Designing a minibinder for a YkgJ family cysteine cluster protein

The target is a YkgJ family cysteine cluster protein from Campylobacterales, possibly just one domain of it.

Target sequence: MLKKPGFDYCFDSSKCEVCGAKCCTGDSGYIWINEAEMESLSSHLKLSLSEFKKLFTYRVGVRFSLKEKEYNGAYACLFFDENNKNCSVYEFRPKQCRTFPFWDYFKKHFNELEKECIGVERL

Starting binder: SMALANKQDEYLRREVFERASKYRPKGVSDEELLLMIEEAYNEYMGSPDMEDKLVEYVVEKLKNR

Predicted structure:
């Protein structure tokens, strides 16, 4: 069980094994990735940064988001593994994905988080 | 779902804008303030206590203007 200061819930990451990666699928949204994270992930994939940006990202103002694909009548992150139902680049996830479910928004909206993440529990 | 990130973005943008506006000097437009928030977001995305860190960053930028 993981806890973070300032949050009134805990998170059991072992539940991700049976969740089917709800955080990576469903309604369309942004999957923010910064320059250092793109450099790390592109290196892992054996691509230049330019090739990685072209294939896997799109620009939104000053930020980059990972691309999505159609999945199950909705959307999924391009790196969602449809066979294993998990992230194919888990160890290289951007901070957004690595810090989920401990986001400031959920401090006041736990009920919305609880619907999306079976691993959280109010303390 | 990936849509939860949109809620986090909207929450942070609104809260940081309101809090940092208290320190806004004359002549700084809403657009300038929003741009500072976007820059701060890239710096502190995913950090613990992200709201407070974003406010601190933006307020420092406003002081140095």
């Amino acid at each position: 069980m993981l806890k973070k200061p300032g949050f009134d819930y805990c998170f059991d990451s072992s539940k991700c094994e049976v969740c089917g990666a709800k955080c990576c699928t469903g309604d369309s949204g942004y999957i923010w990735i910064n320059e250092a994270e793109m450099e790390s992930l592109s290196s892992h994939l054996k691509l230049s940064l330019s090739e990685f940006k072209k294939l896997f990202t799109y620009r939104v103002g000053v930020r980059f988001s990972l691309k999505e694909k159609e999945y199950n009548g909705a959307y999924a992150c391009l790196f969602f593994d449809e066979n294993n139902k998990n992230c194919s680049v888990y160890e290289f996830r951007p901070k957004q994905c690595r810090t989920f479910p401990f986001w400031d928004y959920f401090k006041k909206h736990f009920n919305e988080l609880e619907k999306e993440c079976i691993g959280v529990e109010r303390l | 779902s990936m849509a939860l990130a949109n809620k986090q973005d909207e929450y942070l943008r609104r809260e940081v804008f309101e809090r940092a506006s208290k320190y806004r000097p004359k002549g700084v437009s809403d657009e300038e303030l929003l741009l500072m928030i976007e820059e701060a977001y890239n710096e502190y995305m995913g950090s613990p206590d992200m709201e407070d860190k974003l406010v601190e960053y933006v307020v420092e930028k406003l002081k140095n203007r």

All structures here are computed, and every effect on binding is a model's judgment of the predicted interface rather than a measurement.

What happens when the binder takes K7F and Q8N in its first helix, plus G46S in a loop? The mutant is predicted to destabilize the complex. F7 still lies against the target's Y105, but it cannot make the salt bridge that K7 formed with the target's E112. N8 preserves glutamine's contacts, and S46 meets the target's Q96. The lost charge pair is a plausible cause, though the replacements are not tested separately. The starting design remains the template, the best design so far and the basis for the next mutant.

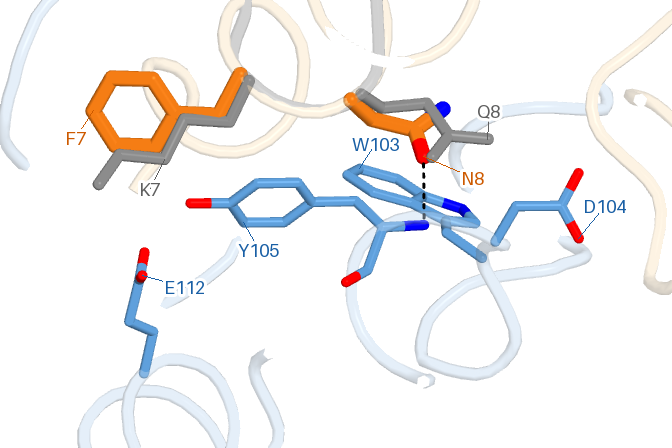
Q8N and K7F beside the target's W103, D104, Y105 and E112, with old side chains gray, new ones orange and target residues blue. Each close-up shows one of several predicted models, with close polar atoms joined by dashes; the text follows the consensus of the predictions, so the two can differ.

What does D49G do in the loop before the binder's third helix? Predicted affinity holds about level. Aspartate only grazes the target's D104, as does glycine, so there is little contact to lose. The template stays.

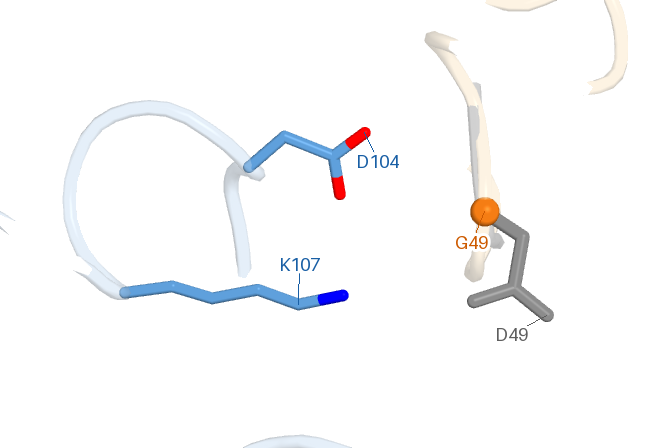
D49G with the target's D104 and K107.

How does the binder fare with N6W and D9T in the first helix and E51D in the third? It is far less likely to bind, by the model, and is set aside. In the template, N6 hydrogen bonds to the backbone of the target's Y30, D9 engages the target's W32 and R63, and E51 makes a backbone hydrogen bond to the target's D104. The mutant cannot be placed reliably, so its contacts are unknown. Crowding by the bulky tryptophan is one guess.

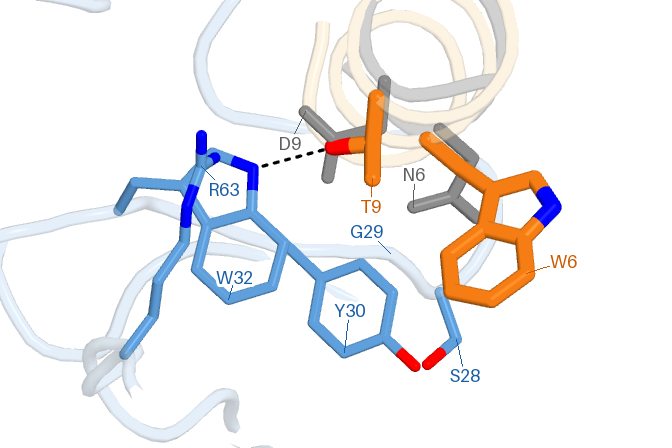
D9T and N6W with the target's S28, G29, Y30, W32 and R63.

What about Y41I, in the second helix? The complex is predicted to be about as stable as before, and the template is unchanged. Tyrosine rests against the target's W32 and R63, while isoleucine reaches only R63. The aromatic ring appears dispensable.

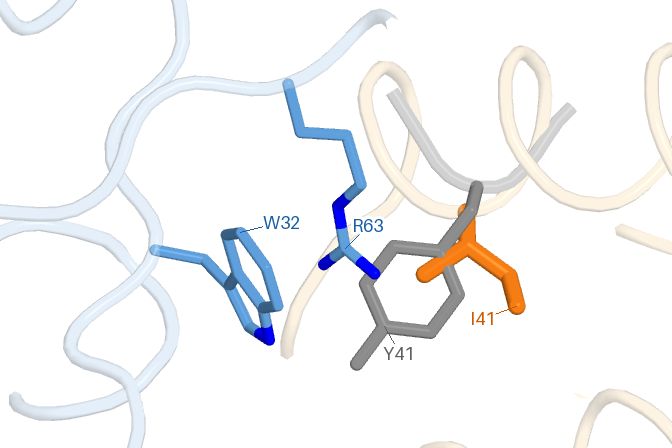
Y41I with the target's W32 and R63.

What follows from N6D in the first helix? The model sees no real difference in binding. Aspartate stays against the target's Y30 but gives up the hydrogen bond to its backbone, as might be expected when an amide's donor group is removed. That bond seems to be optional, though the template keeps N6.

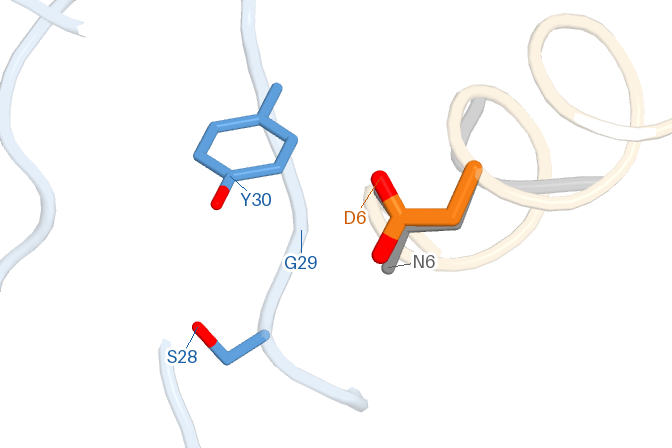
N6D with the target's S28, G29 and Y30.

How does L4V, near the binder's N-terminus, compare? This mutant is expected to bind about as well as the template and is not adopted. Leucine touches the target's F100, F106 and E116, and valine trades F100 for W103. Either branched hydrophobic side chain seems to suit this aromatic patch.

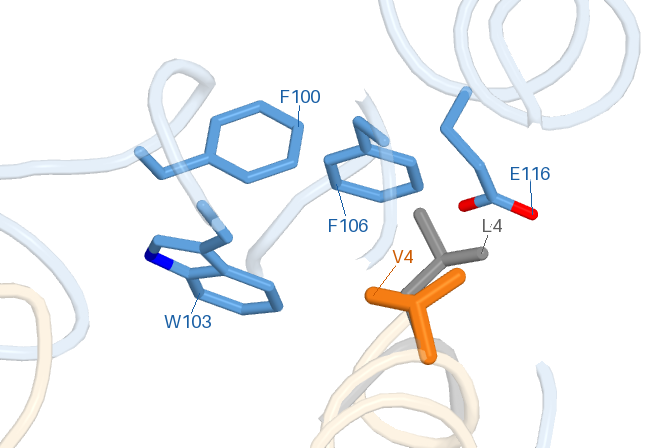
L4V with the target's F100, W103, F106 and E116.

And K7R, further along the same helix? Predicted affinity hardly moves, so lysine stays. Arginine reproduces both the contact with the target's Y105 and the salt bridge to its E112. Both side chains offer a long stem and a positive tip, which probably makes them interchangeable here.

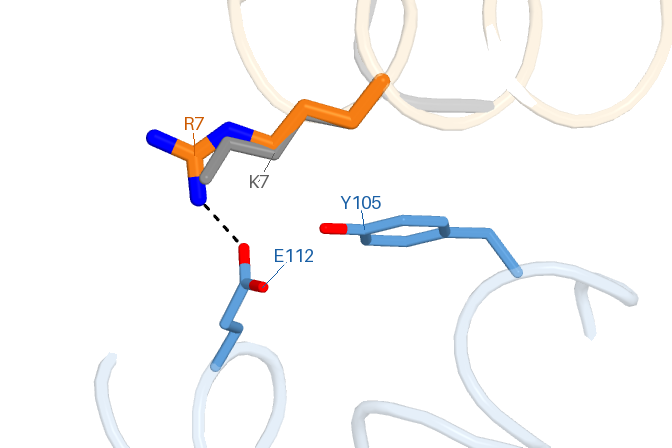
K7R with the target's Y105 and E112.

What comes of combining L4A and R13Q in the first helix with E51D in the third? The result is expected to be a weaker binder and is dropped. Of leucine's partners on the target, A4 retains only F106. Q13 has no lasting contact, and D51 keeps its backbone hydrogen bond but brings a negative charge close to the target's D104. The binder's S1 and M2 also lose backbone hydrogen bonds to the target's K22 and D27, although M2 gains one to Y30. Thinner packing and charge repulsion could both contribute.

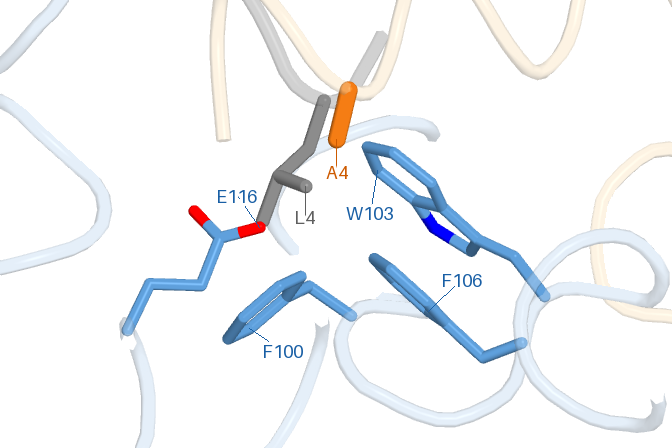
L4A with the target's F100, W103, F106 and E116.

What does reversing a charge with R13E do? Predicted binding is essentially unchanged, and the template stands. The binder's R13 sits near the target's R63, a potentially repulsive pairing, but glutamate finds no steady partner. Meanwhile the binder's D9 and E38 lose their salt bridges to R63, which may offset any relief.

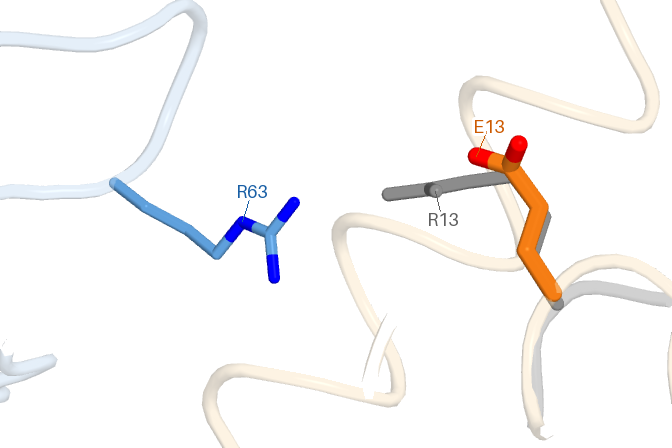
R13E with the target's R63.

How do A5R and Y11L in the first helix work with L35F in the second? Together they leave predicted stability about where it was, and none is kept. Alanine touches just the target's W103, whereas R5 also reaches Y30 and I31 and hydrogen bonds to Q96 and the backbone of C23. L11 keeps the target's Y105 but loses D104, and F35 settles against the target's V62. The extra contacts bring no net gain, perhaps because burying an arginine has its own cost.

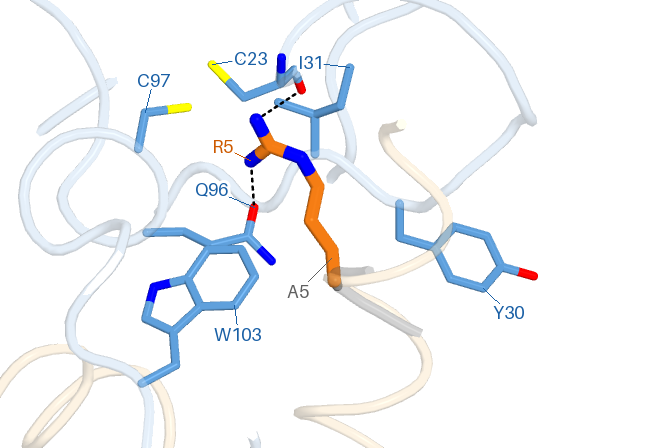
A5R with the target's C23, Y30, I31, Q96, C97 and W103.

What is the effect of D9S in the first helix? The mutant is about as likely to bind as the template, by the model, and does not displace it. Serine keeps the hydrogen bond to the target's W32 and forfeits the salt bridge to R63. A small hydrogen-bonding side chain appears to be enough, even without a charge.

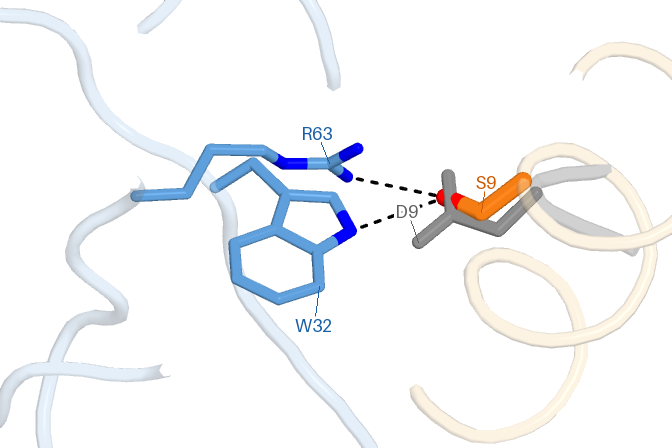
D9S with the target's W32 and R63.

What if S1T at the N-terminus joins D9W and R13D? Predicted affinity falls, and the template stays. T1 touches the target's E116 but lacks serine's backbone hydrogen bonds to K22 and E116, and the binder's M2 and A3 lose theirs to the target's D27. W9 lies against the target's W32 and hydrogen bonds to Q96, while D13 takes over the salt bridge to R63. These gains may not make up for a loosened N-terminus, but no single replacement can be blamed.

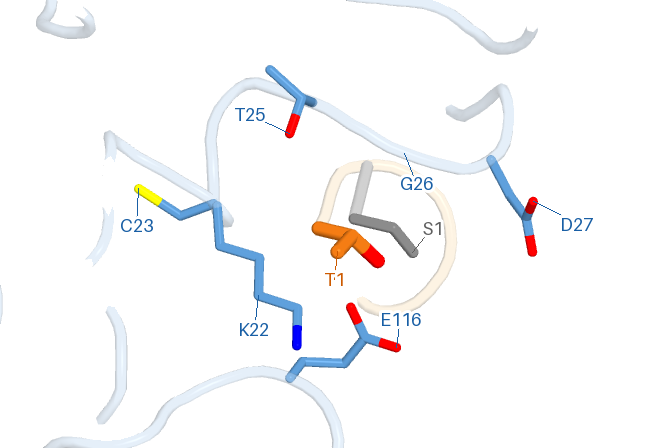
S1T with the target's K22, C23, T25, G26, D27 and E116.

How about Q8Y and D9F in the first helix, with E38D in the second? This combination is predicted to destabilize the complex and goes no further. Y8 hydrogen bonds to the backbone of the target's D104 instead of Y105. F9 touches the target's W32 and R63 without aspartate's polar bonds, and the shorter D38 no longer forms a salt bridge with R63. The binder's S1 and M2 lose backbone bonds too, suggesting that the new rings may shift the helix.

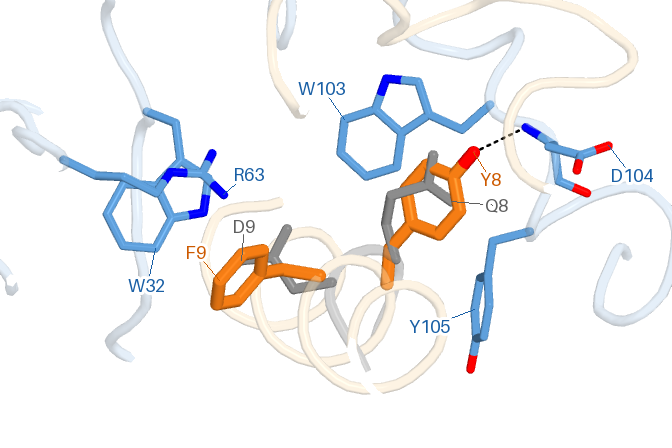
Q8Y and D9F with the target's W32, R63, W103, D104 and Y105.

What does Q8F do by itself? The mutant is less likely to bind, by the model, so Q8 stays. Phenylalanine lies against the target's W103, D104 and Y105, but cannot make glutamine's hydrogen bond to the Y105 backbone. This site seems to favor an amide over a ring, even among aromatic neighbors. The earlier Q8N kept that bond, so its mutant presumably suffered for another reason.

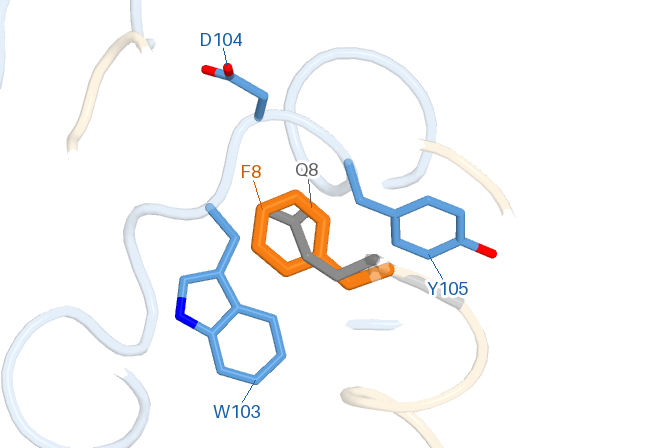
Q8F with the target's W103, D104 and Y105.

Back in the second helix, what does Y41L do? It is predicted to stabilize the complex, and this mutant becomes the template. Leucine gives up tyrosine's contact with the target's W32 and only brushes R63, so the contacts do not explain the gain. Since isoleucine made no difference, removing the ring is not enough. Leucine's greater preference for helices may be what helps.

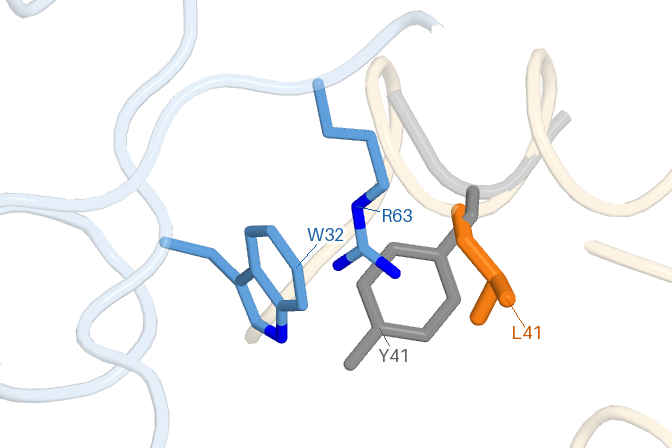
Y41L with the target's W32 and R63.

With L41 in place, what happens on making N42L next door? Predicted affinity drops, and the template keeps N42. Asparagine sits against the target's R63, whereas leucine makes only glancing contact with V62 and R63. A compact polar side chain may be the better neighbor for that arginine.

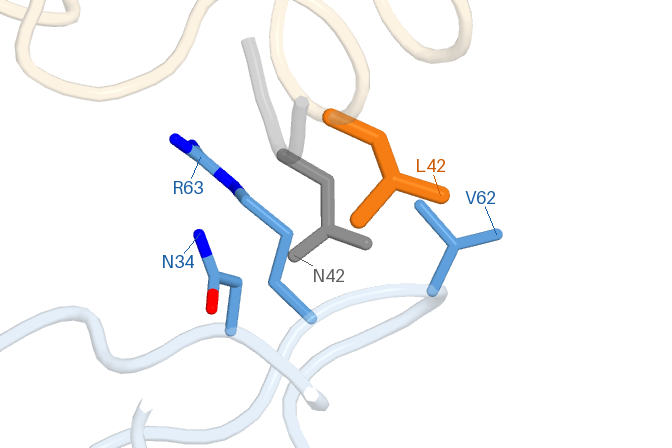
N42L with the target's N34, V62 and R63.

How does M45I play out in the loop after the second helix? The model expects much the same affinity, and methionine is retained. Both side chains lie against the target's W32, and isoleucine also reaches Q96. Hydrophobic cover for the tryptophan seems to work in either shape.

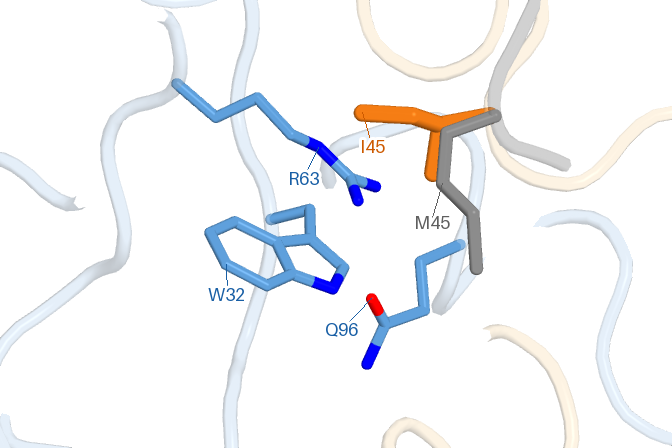
M45I with the target's W32, R63 and Q96.

What results from E38A in the second helix, D49G in the loop and L54A in the third helix? The mutant is expected to be a stronger binder and becomes the template. A38 loses the salt bridge to the target's R63, G49 only skims the target's D104, and position 54 has no steady target contact before or after. Elsewhere, the binder's S1 gains a hydrogen bond to the target's E116, A5 and N6 gain contacts with the target's W103 and G29, and Y11 loses D104. The first helix may be seating better, but the credit belongs to the set: D49G alone was neutral in the starting design, and the other two are untested singly.

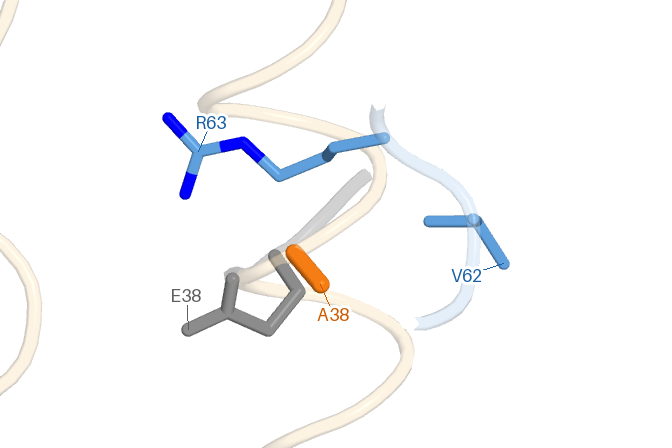
E38A with the target's V62 and R63.

This mutant is the best design overall. It carries E38A, Y41L, D49G and L54A, has a confidently modelled interface, and is predicted to be a far stronger binder than the starting design.

Final binder: SMALANKQDEYLRREVFERASKYRPKGVSDEELLLMIAEALNEYMGSPGMEDKAVEYVVEKLKNR

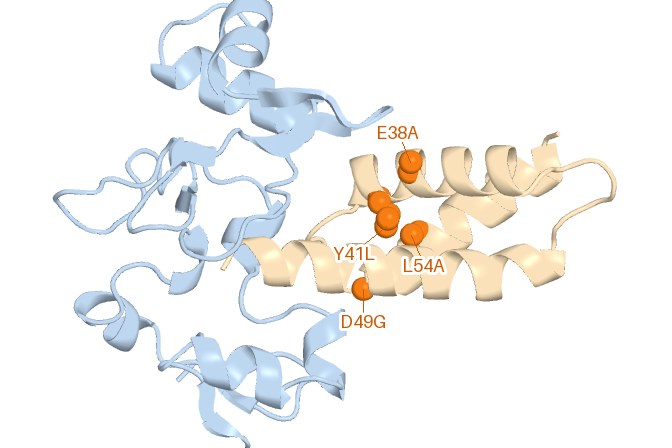
The final complex, with the target pale blue, the binder pale orange and side chains that differ from the start as orange spheres.

The predictions favor an interface carried by the binder's N-terminus and first helix. S1, M2 and A3 make backbone hydrogen bonds with the target's K22 and D27, while M2 nestles among its C24, I31, Y75 and A76. Position 4 suits leucine or valine beside the target's F106, and position 7 suits lysine or arginine between its Y105 and E112. Position 8 favors glutamine, which bonds to the target's backbone, and position 9 takes aspartate or serine beside the target's W32. Farther along the binder, the model favors leucine at 41 and asparagine at 42, and accepts methionine or isoleucine at 45.

The clearest replacements to avoid are Q8F and N42L, each predicted to weaken binding on its own. Aromatic side chains at binder positions 6, 7 and 9, alanine at 4 and aspartate at 51 are suspect, but appear only in combinations. Extra contacts and salt bridges to the target's R63 are no guarantee of progress: both predicted gains come with smaller side chains outside the first helix.